Fitting a Helical Minibinder to an AraC/XylS-Type Protein

An arginine on a surface loop marks this binding site, lying between a hydrophobic helical face and a further patch of basic residues. The target is an HTH araC/xylS-type domain-containing protein from Flavobacterium, possibly one domain of it, and the binder is an 88-residue minibinder that engages it with two helices. All structures and outcomes here are computed predictions, not laboratory measurements.

Target sequence: MRKLQNYSAKMIDRLLLFTKYKNKIIQTSIKNTLQTLNSFDEQKKQEYLLTLDQVVVAEKIFLNRNLVIRDLSKKTSIPVHQLSILINTQYNLRFQDYINIKRVSYFIDNVDNLNWKKLTIEGMAWHSGFKSRTTCFRAFLKHTGKSPSDYFKFIKDRSQE

Starting binder sequence: DDDDEEEAKEAALALHDGLMQKFKRIRKAAEDAFEEAVEESGGNPEEVEQAVVVFVAFKIHLFDEEDALEEAFDSFEAEVDRRRRRRR

A model of the two together, with the target as the first chain:
């Protein structure tokens, strides 16, 4: 089994100085990350990705407005730390961004749904799993470059005065 | 009352923006440190592997803090809106 050497000591010192994080906490995180990455053979990684896809995409857990990573951990039986590493290494995303991308996509896919015809933008955000209009707008800007109304011109025509 | 709520909302938005800029600076510094470590390694596989592990470990720690902060602000914004609606 390979152990970390001092090859990245300069990198670690630089990060600790800039962030003021305690060295002990970062060293524990490094050890756990190495153990997780060493434990991910390709077959286990693919099994976890399929389970994640089933829960998040097929079962649409992102519609749960109060979703936190512990809920996803319970549903997938994948430990929280391993989920975080999996999502980061596979998609280069933090958990909330991974979920909010799905919520934005759902909003876009359903904007012309007849059940949404009389909804305001805030109502559409709510039905997409956002608990505030502000979070929905930030997620839209981050992932599409535009606000919801700028993204959908005809949605403005349905807004009240 | 309404003036106090608006002042609190503006203060929370300013705090949120400041903390998000701090996380952005830290993330950029981590990316720069990682890129520098890889370059200094000259492509040595053991040195690159160690740099990747450190980078991922650091990002996971930072991301957990960022997610917690965003959830707190989202909850705060939702609560302020609910109180405003009830008083109108």
């Amino acid at each position: 089994m390979r152990k970390l050497q001092n090859y990245s000591a300069k990198m670690i010192d630089r990060l600790l100085l800039f962030t003021k994080y305690k060295n002990k906490i970062i060293q524990t995180s490094i050890k756990n990350t190495l153990q997780t990455l060493n434990s991910f053979d390709e077959q286990k990684k693919q099994e976890y990705l399929l389970t994640l896809d089933q829960v998040v995409v097929a079962e649409k857990i992102f519609l749960n407005r109060n979703l936190v990573i512990r809920d996803l951990s319970k549903k997938t039986s994948i430990p929280v730390h391993q989920l975080s590493i999996l999502i980061n290494t596979q998609y280069n995303l933090r958990f909330q961004d991974y979920i909010n991308i799905k919520r934005v996509s759902y909003f876009i896919d359903n904007v012309d749904n007849l059940n949404w015809k009389k909804l305001t933008i805030e109502g559409m955000a709510w039905h997409s799993g956002f608990k505030s209009r502000t979070t929905c707008f930030r997620a839209f800007l981050k992932h599409t470059g535009k606000s919801p109304s700028d993204y959908f011109k005809f949605i403005k025509d349905r807004s009240q005065e | 009352d309404d003036d106090d709520e608006e002042e609190a909302k503006e203060a929370a938005l300013a705090l949120h923006d400041g903390l998000m800029q701090k996380f952005k600076r830290i993330r950029k510094a981590a990316e720069d440190a990682f890129e520098e470590a890889v370059e200094e390694s000259g492509g040595n596989p053991e040195e690159v592997e160690q740099a990747v592990v450190v980078f991922v470990a650091f990002k996971i720690h930072l991301f957990d803090e960022e997610d917690a902060l965003e959830e707190a602000f989202d909850s705060f914004e939702a609560e302020v809106d609910r109180r405003r609606r009830r008083r109108r």

Mutations are always in the binder. Each variant is made from the current lead, initially the starting design, and compared with it.

The first variant combines F58K and E66S in the second helix. Phe58 rests against target Leu15, Thr19, Tyr21 and Ile26, while Glu66 forms a salt bridge with target Arg94. The predicted affinity falls far below that of the current lead, and no reliable binding pose emerges. Burying a charge and removing an ion pair could each be costly, but their effects cannot be separated.

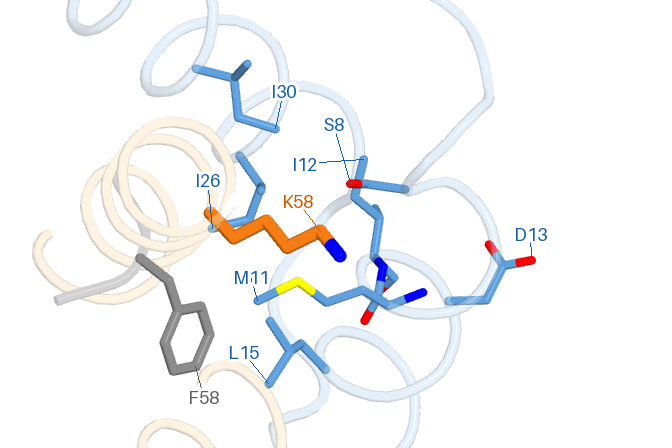
F58K is overlaid on the lead's pose near target Met11, Ile12, Leu15 and Ile26, with the old side chain gray, the new one orange and target residues blue. Each close-up shows one of several predicted models, with close polar atoms joined by dashes; some don't hold up in repeat predictions, and the text doesn't count them.

K59I replaces a second-helix lysine that hydrogen bonds to target Asn92. Set against the current lead, this variant is predicted to be a much weaker binder, with no dependable pose. A branched hydrocarbon may suit this polar spot poorly, although one missing hydrogen bond hardly explains so large a loss.

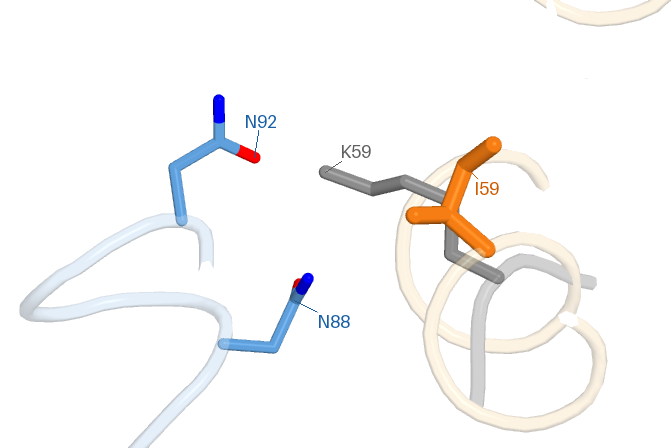
K59I is overlaid on the lead's pose beside target Asn88 and Asn92.

V56L lengthens a second-helix side chain lying against target Thr33 and Thr89. Interaction with the target is predicted to be favored, and the variant becomes the current lead. Leucine keeps both neighbors and also reaches target Leu37, probably filling hydrophobic space that valine leaves open. The Lys59 bond to target Asn92 disappears, so that particular bond seems dispensable.

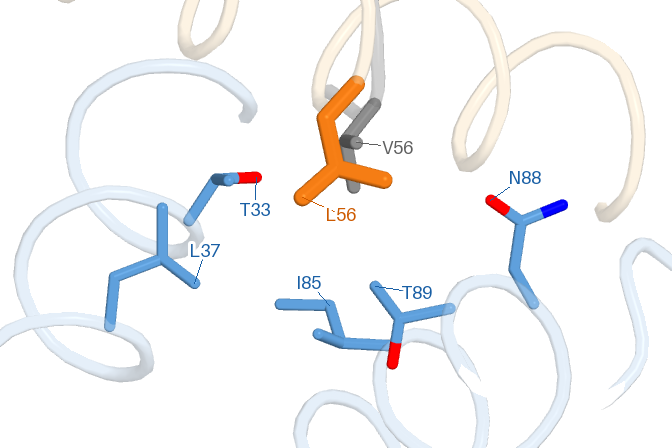
V56L is shown among target Thr33, Leu37, Ile85, Asn88 and Thr89.

E77D shortens a second-helix glutamate that touches target Thr134 and pairs with target Arg138. The predicted outcome is essentially no change, and the lead keeps glutamate. Aspartate only grazes target Ser132 and Thr134 and loses the salt bridge, suggesting that this ion pair contributes little.

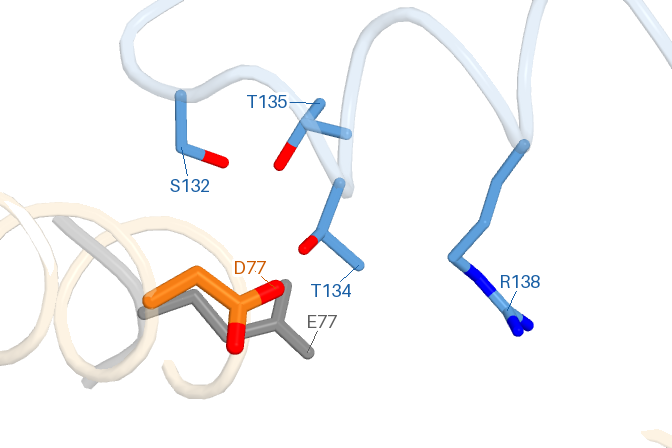
E77D is shown near target Ser132, Thr134, Thr135 and Arg138.

The next variant pairs A33V with L62F. Ala33, in the first helix, sits against target Arg14, and Leu62, in the second, brushes target Tyr21. In the prediction, this looks like a step backward. Val33 adds contacts with target Met11, Leu15 and Phe18, while Phe62 remains marginal. More contact need not mean a better fit: valine may crowd the interface or weaken its helix, though neither mutation is tested alone.

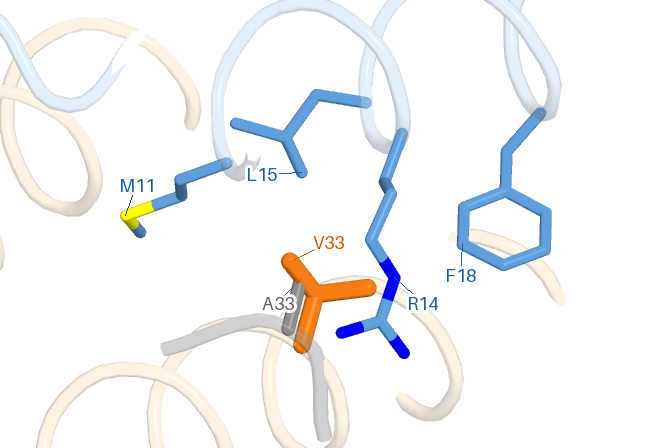
A33V is shown against target Met11, Arg14, Leu15 and Phe18.

E47Y and D67H alter two second-helix acids. Glu47 lies against target Tyr7, while Asp67 pairs with target Arg94 and hydrogen bonds to the backbone of target Phe95 and Gln96. The predicted affinity trails the lead's by a wide margin, and no convincing pose is found. Histidine probably cannot reproduce the carboxylate's interactions, but Tyr47 may share responsibility.

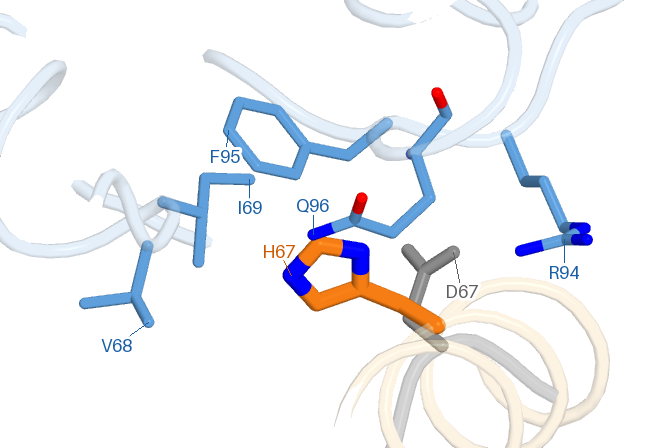
D67H is overlaid on the lead's pose near target Arg94, Phe95 and Gln96.

E47D shortens the same neighbor of target Tyr7, and the accompanying D74P replaces a second-helix aspartate that touches target Lys131 and hydrogen bonds to target Ser132 and Thr135. This variant is predicted to bind far more weakly, and its placement is uncertain. Proline is the likelier cause, since it both removes those bonds and disrupts helices, but the pairing leaves this unproven.

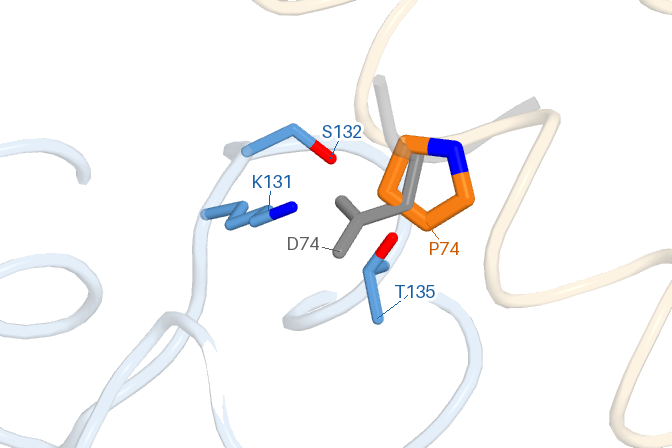
D74P is shown beside target Lys131, Ser132 and Thr135.

A29L comes together with E49R. Ala29, in the first helix, meets target Phe18, and Glu49, in the second, forms a salt bridge with target Arg2. Binding is predicted to be disfavored. Leu29 finds no partner beyond Phe18, while Arg49 gives up the salt bridge and only skims target Leu34 and Asn38. The charge reversal is a plausible cause, though the leucine may also matter.

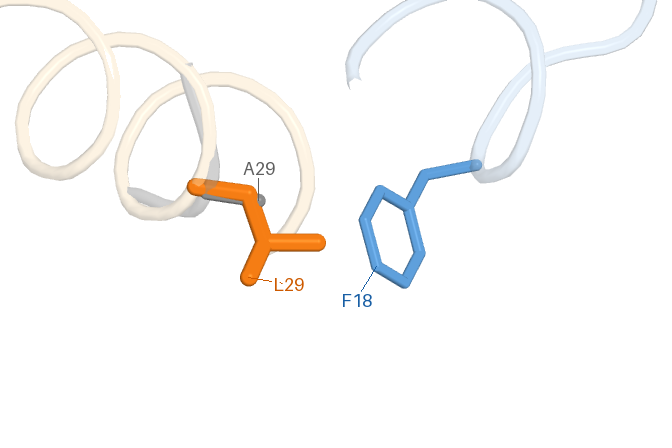
A29L is shown against target Phe18.

E49K alone changes the glutamate paired with target Arg2. The predicted result is a loss, and the lead stands. Lysine makes no lasting contact with the target. Since both basic replacements appear in weaker variants, position 49 probably prefers an acid opposite the target's arginine.

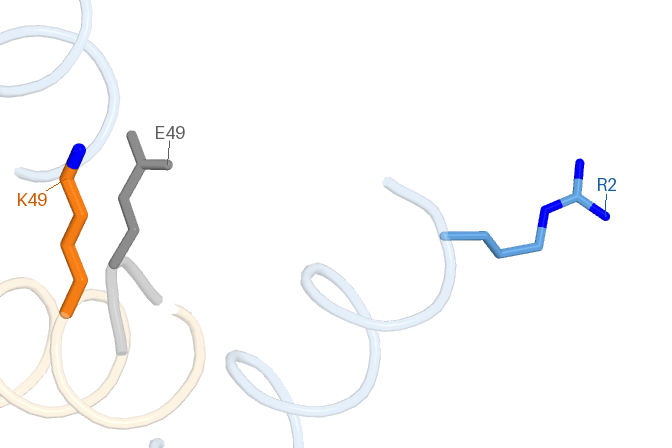
E49K is shown near target Arg2.

F34R and I60A replace a hydrophobic residue in each helix. Phe34 covers target Met11, and Ile60 nestles against target Ser84, Ile85 and Asn88. Computationally, this looks like a large step backward. Arg34 has no stable partner, and Ala60 retains only Asn88. The binder shifts, and its first helix loses salt bridges to target Lys10 and Arg14. Reduced hydrophobic packing at either position could be responsible.

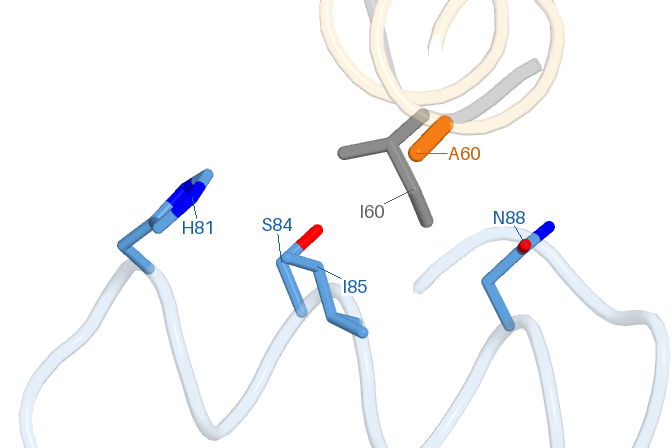
I60A is shown near target His81, Ser84, Ile85 and Asn88.

A57L enlarges a second-helix alanine that fits against target Ser29, Ile30 and Thr33, with a backbone hydrogen bond to Ser29. The predicted affinity drops far below the lead's, and no reliable pose remains. The helix approaches the target so closely here that there is probably room for little more than a methyl group.

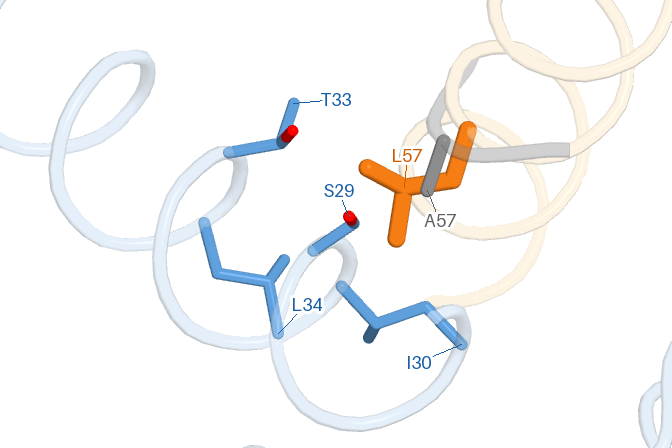
A57L is shown against target Ser29, Ile30, Thr33 and Leu34.

F34M changes the first-helix phenylalanine that covers target Met11. The variant is predicted to be a roughly equivalent binder, so phenylalanine stays. Methionine preserves the contact that arginine lost, suggesting that a nonpolar side chain serves here even without an aromatic ring.

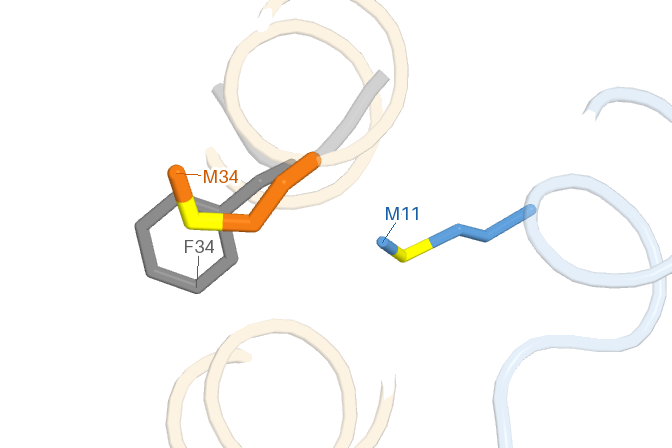
F34M is shown against target Met11.

A30I is combined with D81Q. Ala30, in the first helix, lightly touches target Leu15, while Asp81, in the second, lies near the like-charged target Glu122. Interaction is predicted to be strongly disfavored, with no dependable pose. Removing a repulsion would ordinarily help, so crowding by isoleucine is a reasonable suspicion, though it is not isolated.

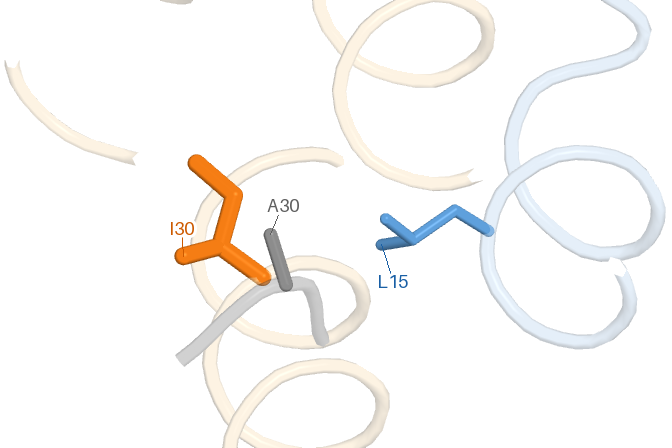
A30I is overlaid on the lead's pose beside target Leu15.

D67W alone replaces the aspartate that engages target Arg94 and the adjoining backbone. The predicted outcome is a large loss, and the binder finds no convincing placement. Tryptophan is bulky and can neither pair with arginine nor accept hydrogen bonds as a carboxylate does, so this site appears to need a compact acid.

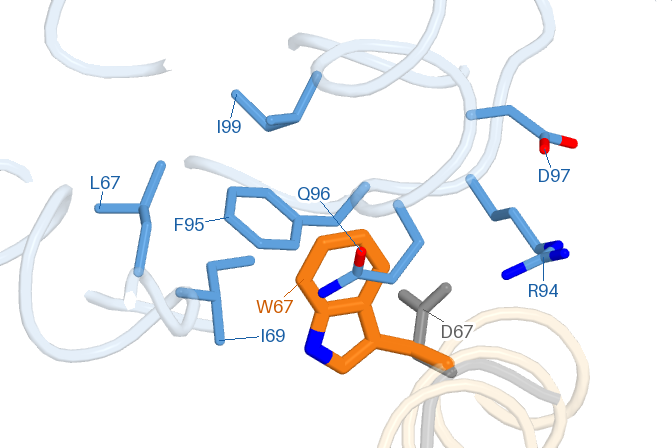
D67W is overlaid on the lead's pose near target Arg94, Phe95, Gln96 and Asp97.

K9Q and E70D affect one helix each. Lys9 has no persistent target contact, and Glu70 forms a salt bridge with target Arg94. In the prediction, this looks like an improvement, and both mutations enter the current lead. Gln9 just reaches target Thr134, and Asp70 keeps the salt bridge. Elsewhere, binder Phe73 meets target Arg138, and binder Asp81 hydrogen bonds to the backbone of target Arg133. Removing a positive charge near this basic patch may help, as may the shorter acid, but neither can take sole credit.

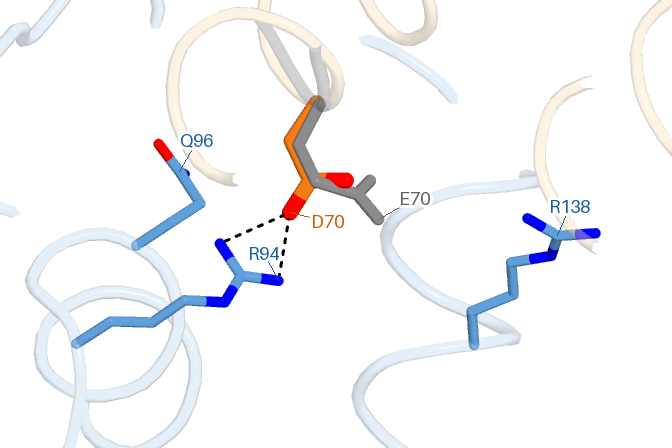
E70D is shown near target Arg94, Gln96 and Arg138.

E47Q and D74H revisit the glutamate against target Tyr7 and the aspartate that touches target Lys131 and hydrogen bonds to target Ser132 and Thr135. The predicted affinity is far below the lead's. Gln47 keeps its contact, whereas His74 lies against target Gln96 and Thr135 without the hydrogen bonds. This points to position 74, although both variants altering it also alter position 47.

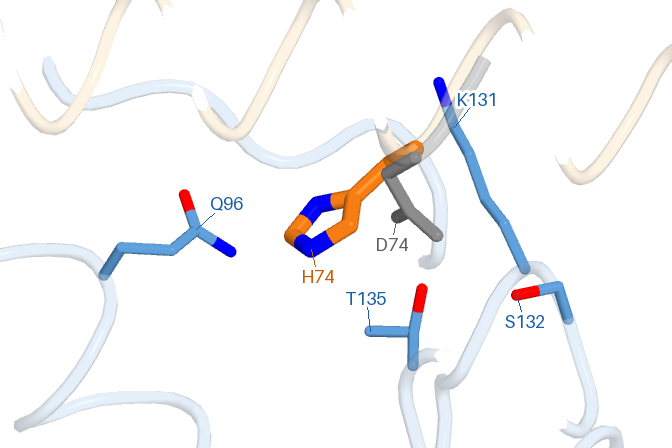
D74H is shown among target Gln96, Lys131, Ser132 and Thr135.

L13E is paired with D67L. Leu13, in the first helix, leans on target Arg138, while Asp67 pairs with target Arg94 and bonds to the backbone of target Gln96. This variant is predicted to be a much weaker binder and has no reliable pose. Glu13 may contribute, but the result agrees with the other replacements of Asp67, all of which remove its carboxylate.

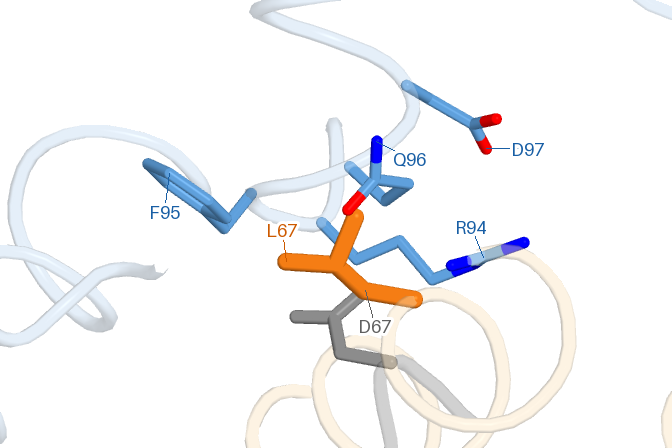
D67L is overlaid on the lead's pose near target Arg94, Phe95, Gln96 and Asp97.

The best design overall carries K9Q, V56L and E70D. It is predicted to bind far better than the starting design, and its interface is modelled with confidence.

Final binder sequence: DDDDEEEAQEAALALHDGLMQKFKRIRKAAEDAFEEAVEESGGNPEEVEQAVVVFLAFKIHLFDEEDALDEAFDSFEAEVDRRRRRRR

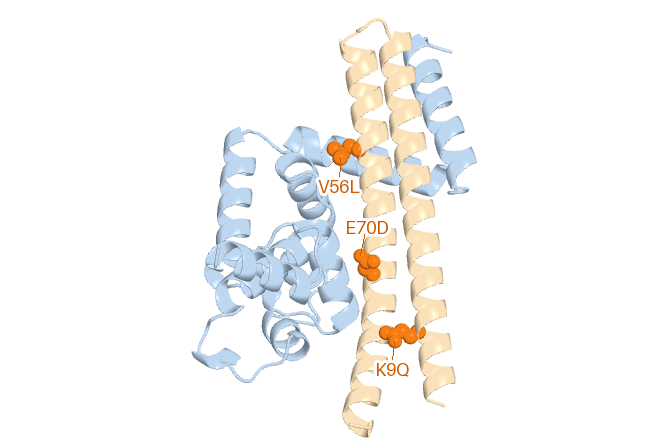
The final complex shows the target in pale blue and the binder in pale orange, with the side chains changed from the start as orange spheres.

The predictions favor a closely fitted hydrophobic center on the binder's second helix. Position 56 does better with leucine, which reaches target Leu37, while position 57 should stay small against target Ser29, Ile30 and Thr33. Phe58 and Ile60 appear worth keeping, although each was changed only alongside another residue. On the first helix, either phenylalanine or methionine at position 34 covers target Met11, and the variants that enlarge Ala29, Ala30 or Ala33 give no encouragement to add bulk.

Around this center, the predictions favor acids facing the target's basic residues. Asp67 is the best supported, joined by Glu66 and Asp70 at target Arg94. Asp74 probably suits target Lys131, Ser132 and Thr135, and position 77 accepts either acid. The changes to avoid are a positive charge at position 49, isoleucine in place of the polar Lys59, a bulky residue at position 57, proline within the binding helix, and loss of the carboxylate at position 67.